The binder covers a surface formed mainly by a helix and the loop and strand that follow it in the TFA2 winged helix domain-containing protein of Cyberlindnera fabianii. It is a 68-residue minibinder that meets this target with two helices. All structures and binding effects here are computed, not measured, and may be mistaken.

Target sequence: MPFRIEDLPDYPSQYGNRAYPNSGTICTHAFDDLNRETTLAKAVDYLRETEGPVSEMELFTICTKDFDDRHKSNEQVMQMRTHLLLKYPYQVHFEKKFGQEPSCYFYKTAIPQRTSAALFTFLYNHNGKYVDINQLKDGWKGCLESILELAKVKNITVISDETRNEPVLVMYKSVHGEVKDTEESRDL

Starting binder: MSIVKFLFDLIDILLDIAQKVKKEAERAEDEDSEEAKKLKKIYEILAKIIDALLELAEEEKKKEKKRR

Predicted complex (target, then binder):
């Protein structure tokens, strides 16, 4: 079945009449060459901080907030989608919906559930291997707290950067033949 | 139907295909490395096509705004 852009859900009418910007207003286009990278970075940052689904219209509204509404259009929503998915394929997941439910974007995380149980399962599956905390916590504000709480009750080693005194590596190792390591987090 | 609209419709179709190809390549990486390599190559070709189509769509949009 051929797909057509008009088959996408319509965006709010407040943008429809404003889809045709003034031809003399070059610098206000959110996704032109001058603005595109900044606009996309705002979108990705918003996804990272939200920790949940963001509708396509919400994401578009946020990342184009500073641009004149007269220069916004449904074509620009497709420009946002295209550039996000091509430039950030490992950070951004898009869930297309048809009908009344809005299509949504997600920031991809190492542990999509953002729970201590899922975190432990991840570390357990990497038994005996150090994992970079910066990678685990990307997109999950509570990750470090969950790591530290798990380390209190599981055989989990946390290594800190001596210069910045911040945790940088974490490892789970099974208890069989292993002494619980709660005081070696600074020096491995 | 305008050329701009046609190009964006085509891009949307190709984006769906590209995402599915990339997901399948990631899934196959552990089970069949030859299939994963072929799928990654297909993804790279799709991404180049989509990028070229987007440039065309943007250029055509500028032309539509200038025509009277």
């Amino acid at each position: 079945m051929p797909f057509r852009i008009e088959d996408l859900p319509d965006y709010p009418s407040q943008y429809g009449n404003r889809a045709y910007p003034n031809s003399g207003t070059i610098c206000t286009h959110a996704f032109d060459d001058l603005n595109r990278e900044t606009t996309l970075a705002k979108a990705v940052d918003y996804l990272r901080e939200t920790e949940g689904p963001v509708s396509e219209m919400e994401l578009f509204t946020i990342c184009t907030k500073d641009f004149d509404d007269r220069h916004k259009s449904n074509e620009q929503v497709m420009q946002m989608r295209t550039h996000l998915l091509l430039k950030y394929p490992y950070q951004v997941h898009f869930e297309k919906k048809f009908g009344q439910e809005p299509s949504c974007y997600f920031y991809k995380t190492a542990i999509p559930q953002r729970t201590s149980a899922a975190l432990f399962t991840f570390l357990y599956n990497h038994n005996g291997k150090y994992v970079d905390i910066n990678q685990l916590k990307d997109g999950w504000k509570g990750c470090l707290e969950s790591i530290l709480e798990l380390a209190k009750v599981k055989n989990i080693t946390v290594i800190s950067d001596e210069t910045r005194n911040e945790p940088v590596l974490v490892m789970y190792k099974s208890v069989h033949g292993e002494v619980k390591d709660t005081e070696e987090s600074r020096d491995l | 139907m305008s050329i701009v609209k046609f190009l964006f419709d085509l891009i949307d179709i190709l984006l769906d295909i590209a995402q599915k190809v990339k997901k399948e390549a990631e899934r196959a990486e552990d089970e069949d490395s030859e299939e994963a390599k072929k799928l990654k190559k297909i993804y790279e070709i799709l991404a180049k096509i989509i990028d070229a189509l987007l440039e065309l769509a943007e250029e055509e949009k500028k032309k539509e705004k200038k025509r009277r």

Mutations are always in the binder. Each design is compared with the parent sequence, the best one up to that point.

## Design 1

Binder D12 forms salt bridges with target R81 and K96, D51 grazes target L86, and L54 packs against target T82 and H83. What do D12->S, D51->N and L54->K do?

Result: Predicted affinity is lower, with no reliable pose. A charge at the packed position 54 may be costly, but the three effects cannot be separated.

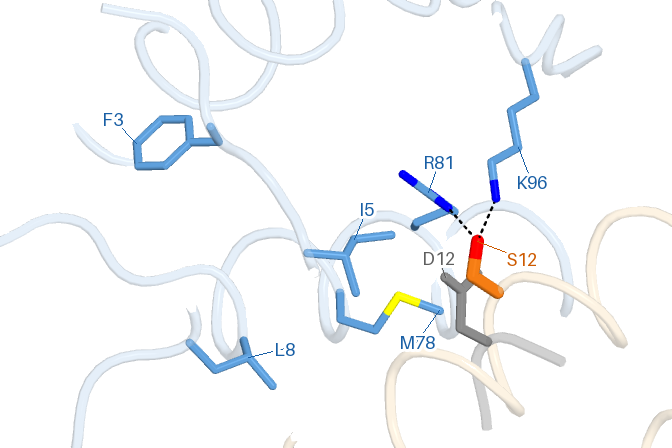
D12->S near target R81 and K96, with the old side chain gray, the new one orange and target residues blue. Only one of the repeated predictions is pictured each time, with dashes for its possible hydrogen bonds; the text goes by what most predictions agree on, which may be fewer bonds.

## Design 2

L15 rests on target T82, while E58 pairs with target R36 and lies near target D33. How do L15->H and E58->R fare?

Result: They are predicted to impair binding, and the placement becomes uncertain. Polar histidine may be a poor substitute for leucine's hydrophobic packing.

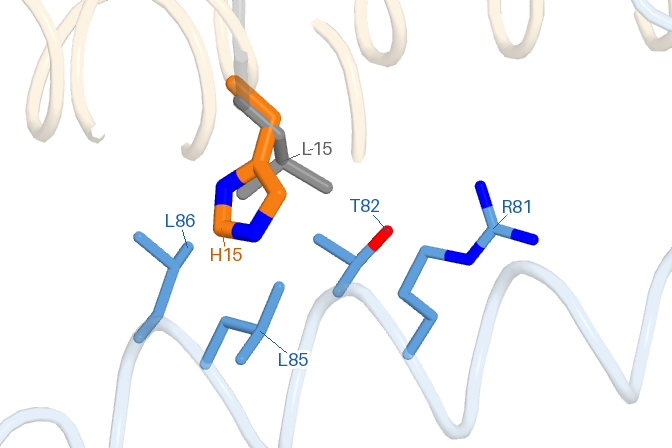
L15->H overlaid on the parent's pose, beside target R81, T82, L85 and L86.

## Design 3

What if those same contacts with target T82 and R36 are altered by L15->A and E58->G?

Result: Predicted affinity is again lower, without a dependable pose. Alanine offers less packing surface, and glycine may loosen the second helix.

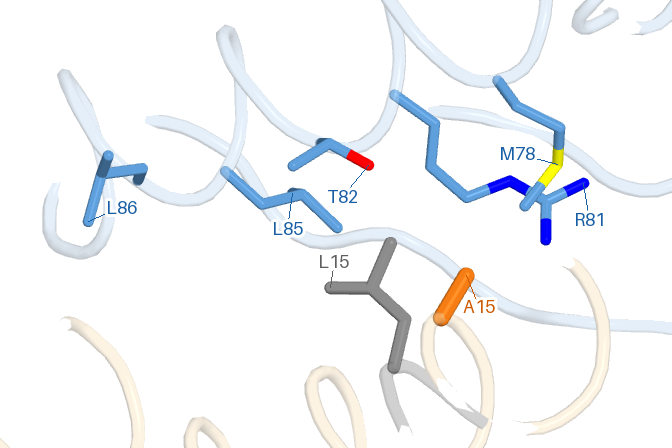
L15->A beside target M78, T82 and L86.

## Design 4

M1 has no steady contact, D9 touches target R4 and hydrogen-bonds to the target I5 backbone, and L54 lies on target T82 and H83. What follows from M1->L, D9->N and L54->I?

Result: The trio is predicted to impair binding, and no pose is trustworthy. Isoleucine branches nearer the backbone than leucine and may fit less well, though it is not tested alone.

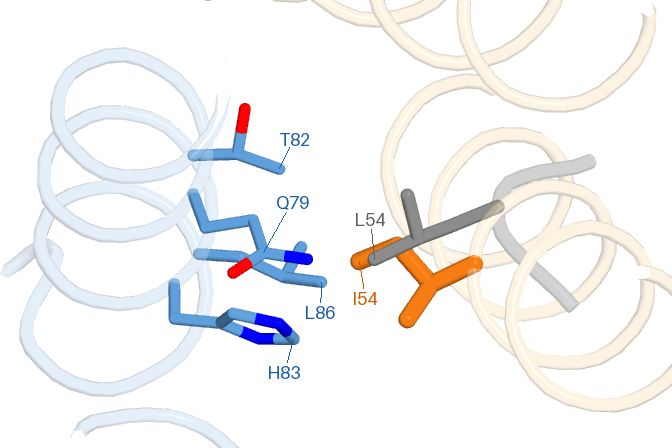
L54->I near target Q79, T82 and H83.

## Design 5

Neither K23 nor A25, both in the first helix, steadily touches the target. Do K23->N and A25->I matter?

Result: Predicted affinity is higher, and this becomes the parent sequence. The binder shifts, bringing N23 just within reach of target H93 and K108, while I25 makes no steady contact. Removing a positive charge near K108 may help.

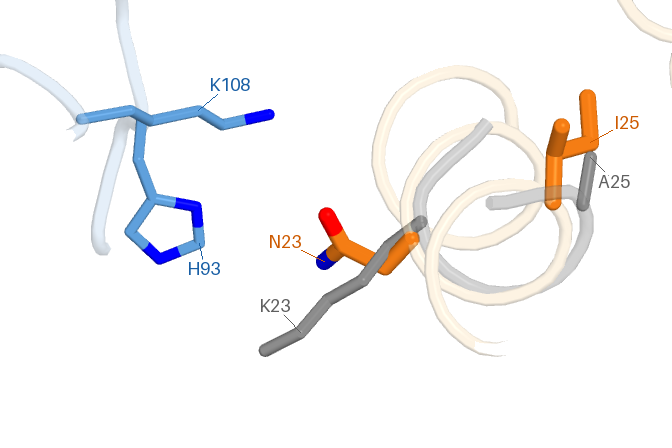
K23->N and A25->I with target H93 and K108, the old binder overlaid on the new pose.

## Design 6

I11 packs against target T82. What does I11->K do on its own?

Result: Predicted affinity is much lower, and no reliable pose emerges. Burying a charge in place of a hydrophobic contact is the likely penalty.

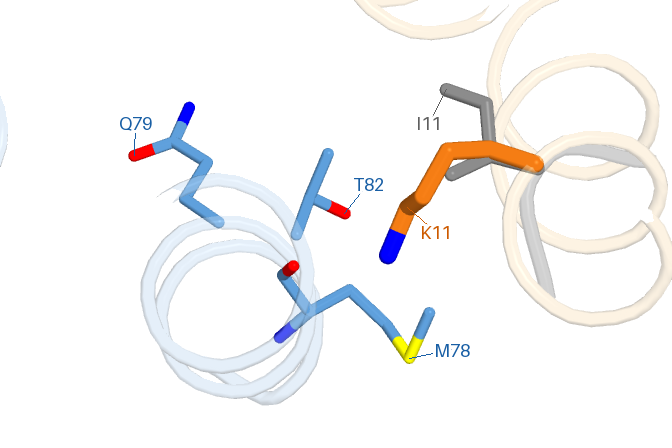
I11->K overlaid on the parent's pose, near target M78, Q79 and T82.

## Design 7

L15 now contacts target R81, T82 and L86, and E58 hydrogen-bonds to target Q79. How do L15->V and E58->M compare?

Result: The pair is predicted to impair binding. In a shifted pose, V15 touches target T82 and L85, and M58 touches target E75 and Q79. Despite gains elsewhere, binder Q19 loses its hydrogen bond to the target F94 backbone. Valine may be too short to preserve leucine's fit.

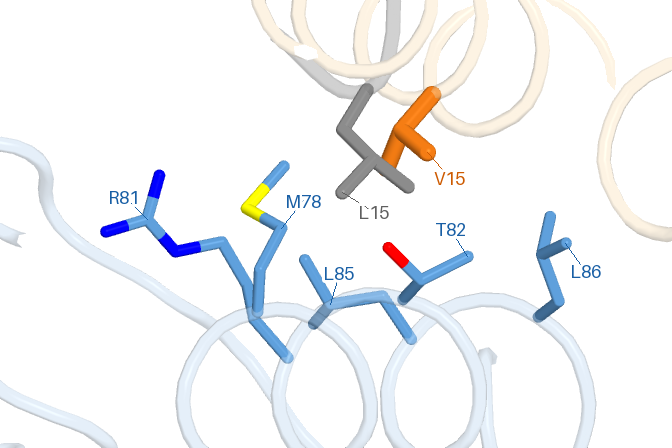
L15->V among target R81, T82, L85 and L86.

## Design 8

F8 lies across target E75, M78 and Q79, D12 pairs with target R81 and K96, and E26 pairs with target K108. What comes of F8->M, D12->N and E26->D?

Result: Predicted affinity is far lower, with the pose unresolved. Losing the aromatic ring and shortening the acid that reaches K108 could both contribute.

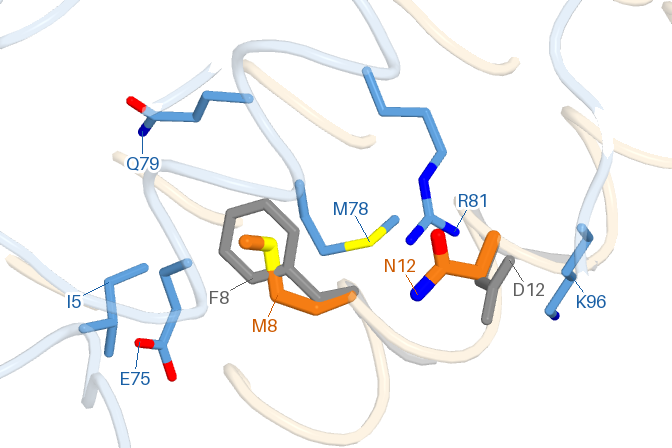
F8->M and D12->N overlaid on the parent's pose, with target E75, M78, R81 and K96.

## Design 9

K22 packs against target P89 and Y90 and hydrogen-bonds to Y90. What is the effect of K22->A?

Result: This mutation is predicted to improve binding greatly, giving a new parent sequence. A22 only brushes those residues, but the binder shifts: N23 hydrogen-bonds to target K108, E26 packs on target Y90, and D12 packs on target K96. Lysine's charge may have hindered this arrangement near K108.

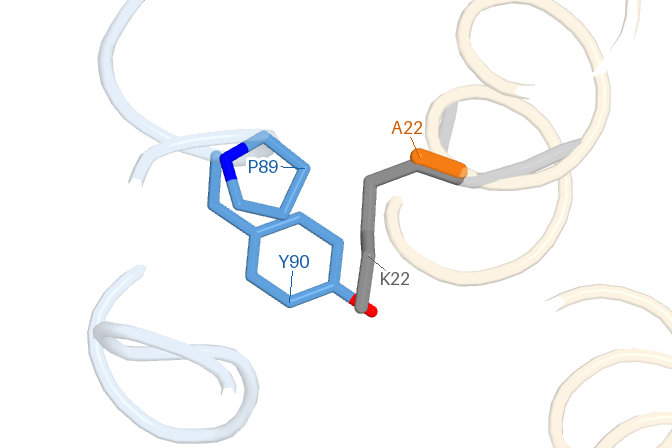
K22->A beside target P89 and Y90, the old binder overlaid on the new pose.

## Design 10

E26 touches target Y90 and pairs with target K108, while L54 contacts target Q79 and T82. What happens with E26->K and L54->P?

Result: Predicted affinity is lower. The pose shifts and both positions keep their packing partners, but the K108 salt bridge disappears. Charge repulsion and a helix strained by proline are both plausible causes.

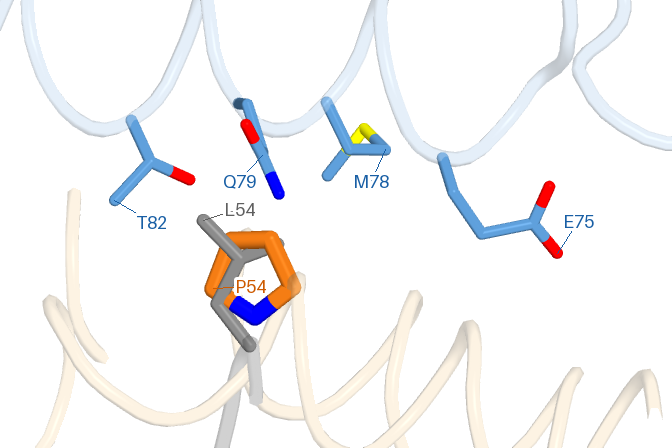
L54->P near target Q79 and T82, the old binder overlaid on the new pose.

## Design 11

L15 sits against target R81, T82 and L86, and K61 forms a salt bridge with target E75. Where do L15->I and K61->R lead?

Result: These conservative mutations are predicted to impair binding. The binder moves, leaving I15 on target T82, L85 and L86, while R61 loses the salt bridge and merely grazes target Q79. Either the altered packing or the lost charge pair could be responsible.

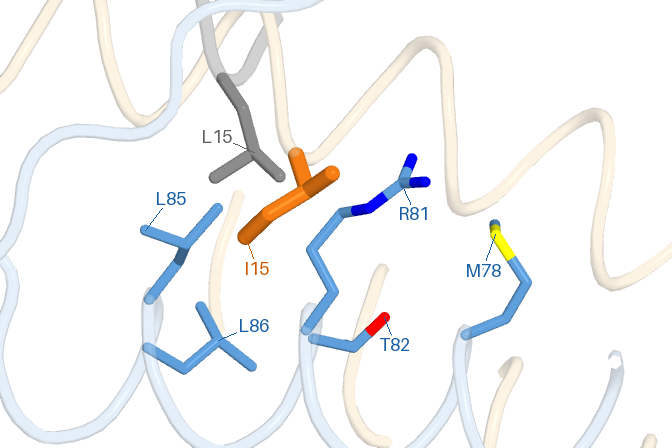
L15->I among target R81, T82, L85 and L86.

## Design 12

D51 lightly touches target N22 and G24, and E58 hydrogen-bonds to target Q79. What do D51->E and E58->A bring?

Result: Predicted affinity is higher, so both are carried forward. In the shifted pose, E51 packs on target L86 and A58 skims target E75. Glutamate's extra reach may help at 51, as may removing an acid near E75.

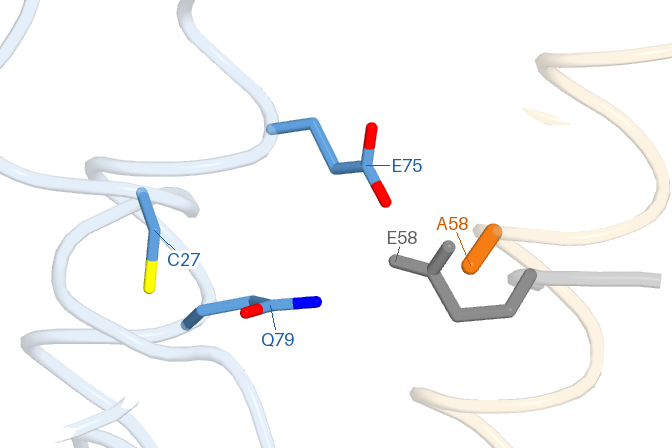
E58->A near target C27, E75 and Q79.

## Design 13

E44, in the second helix, has no steady target contact. Does E44->D make a difference?

Result: Predicted affinity is about the same, and the parent sequence stays. D44 keeps the charge and likewise makes no steady contact, which probably explains the tolerance.

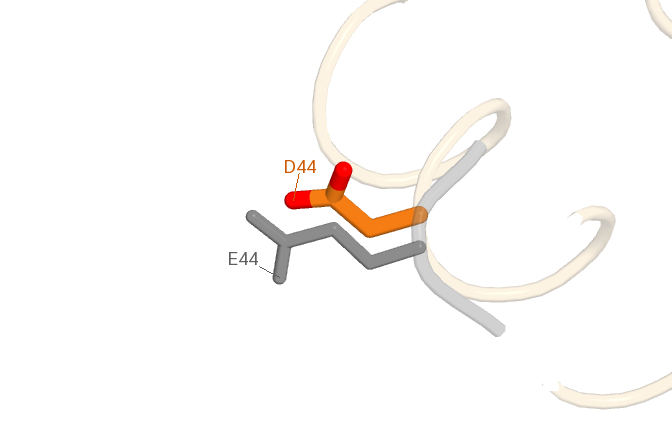
E44->D, with no target residue close enough to draw.

## Design 14

A22 barely reaches target P89 and Y90. What does A22->Y do there?

Result: Predicted affinity is essentially unchanged, so alanine stays. Y22 packs on both residues, but binder I25 and E26 lose contact with target Y90, and binder Y43 loses its hydrogen bond to the target L85 backbone. Gains and losses seem to cancel. Since a bulky ring is tolerated, lysine's drawback here was probably more than size.

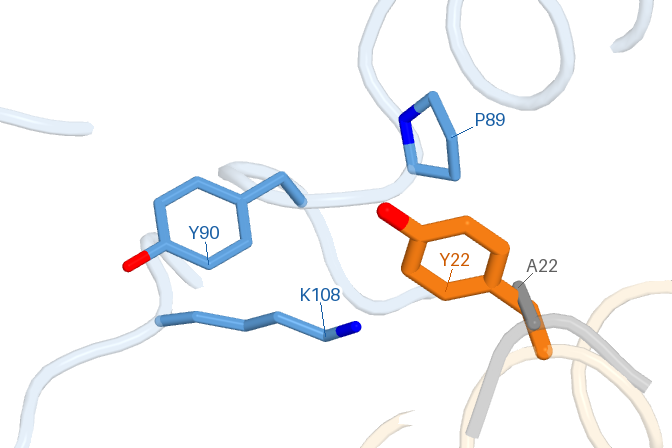
A22->Y beside target P89, Y90 and K108.

## Design 15

M1 has no steady contact, and D12 pairs with target R81 and K96. Y43 packs on target P89 and hydrogen-bonds to the backbone of target L85 and L86. How do M1->S, D12->S and Y43->F fare?

Result: Together they are predicted to improve binding, and they enter the parent sequence. S1 remains free, S12 hydrogen-bonds to target R81 and K96, and F43 packs on target L86 and P89. That hydrophobic patch may prefer a ring without a hydroxyl. D12->S also appears in design 1, so its own contribution is unclear, but the salt bridges seem dispensable here.

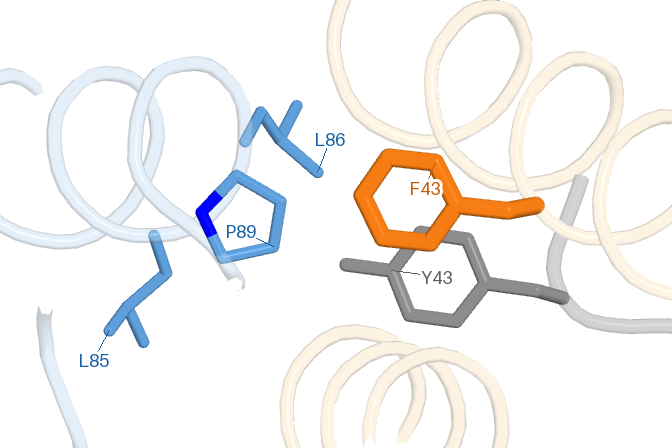
Y43->F beside target L85, L86 and P89.

## Design 16

L15 contacts target R81, T82, L85 and L86. Q19 packs on target H93 and F94 and hydrogen-bonds to the F94 backbone, while A58 skims target E75. What follows from L15->M, Q19->Y and A58->H?

Result: Predicted affinity is much lower, with no credible placement. Tyrosine cannot easily copy glutamine's backbone bond, and the other two mutations may disturb packing.

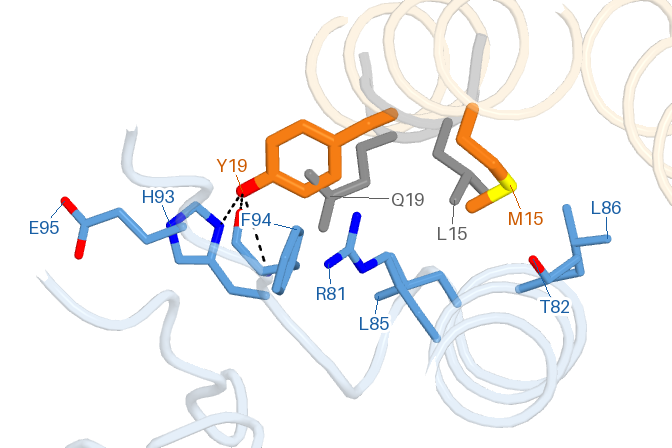
L15->M and Q19->Y near target T82, L85, H93 and F94.

## Design 17

L15 and Q19 hold the contacts just described, and L54 lies on target M78, Q79, T82 and H83. What about L15->N, Q19->L and L54->I?

Result: They are predicted to impair binding severely, leaving no reliable pose. A polar group enters a hydrophobic site at 15 while 19 loses its hydrogen-bonding amide, and both changes probably count.

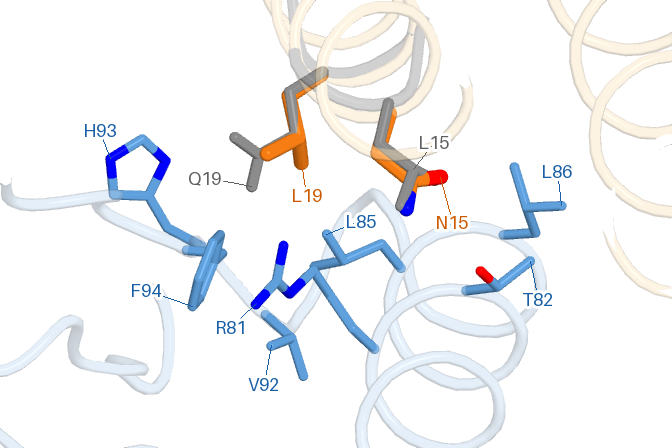
L15->N and Q19->L overlaid on the parent's pose, with target T82, L85, H93 and F94.

## What the predictions favor

Design 15 is the best overall, with a confidently modelled interface and far higher predicted affinity than the start.

Final binder: SSIVKFLFDLISILLDIAQKVANEIERAEDEDSEEAKKLKKIFEILAKIIEALLELAAEEKKKEKKRR

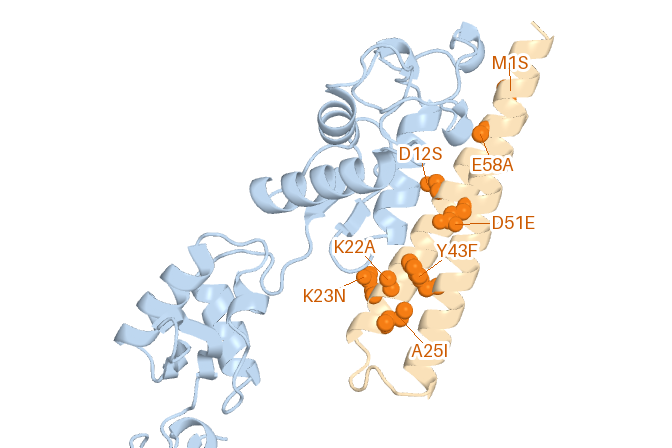
The final complex, with the target pale blue, the binder pale orange and side chains that differ from the start as orange spheres.

The predictions favor hydrophobic cover for the target helix: binder F8 and I11 on M78, L15 and L54 around T82, and F43, A47 and I50 on L86, joined by the side chain of E51. Every design replacing L15 or L54 has lower predicted affinity, though always with other mutations present.

Along the target's loops and strand, they favor polar partners: binder Q19 for the F94 backbone, N23 and E26 for K108, and a hydrogen-bonding residue at 12 for R81 and K96. Beside target Y90, position 22 does well uncharged, whether alanine or tyrosine. Alanine suffices at 58.

The clearest things to avoid are lysines at binder positions 11 and 22, each tested alone. Grouped mutations also argue, less firmly, against positive charge at 23 and 26, proline in the second helix, and removing the amide at 19.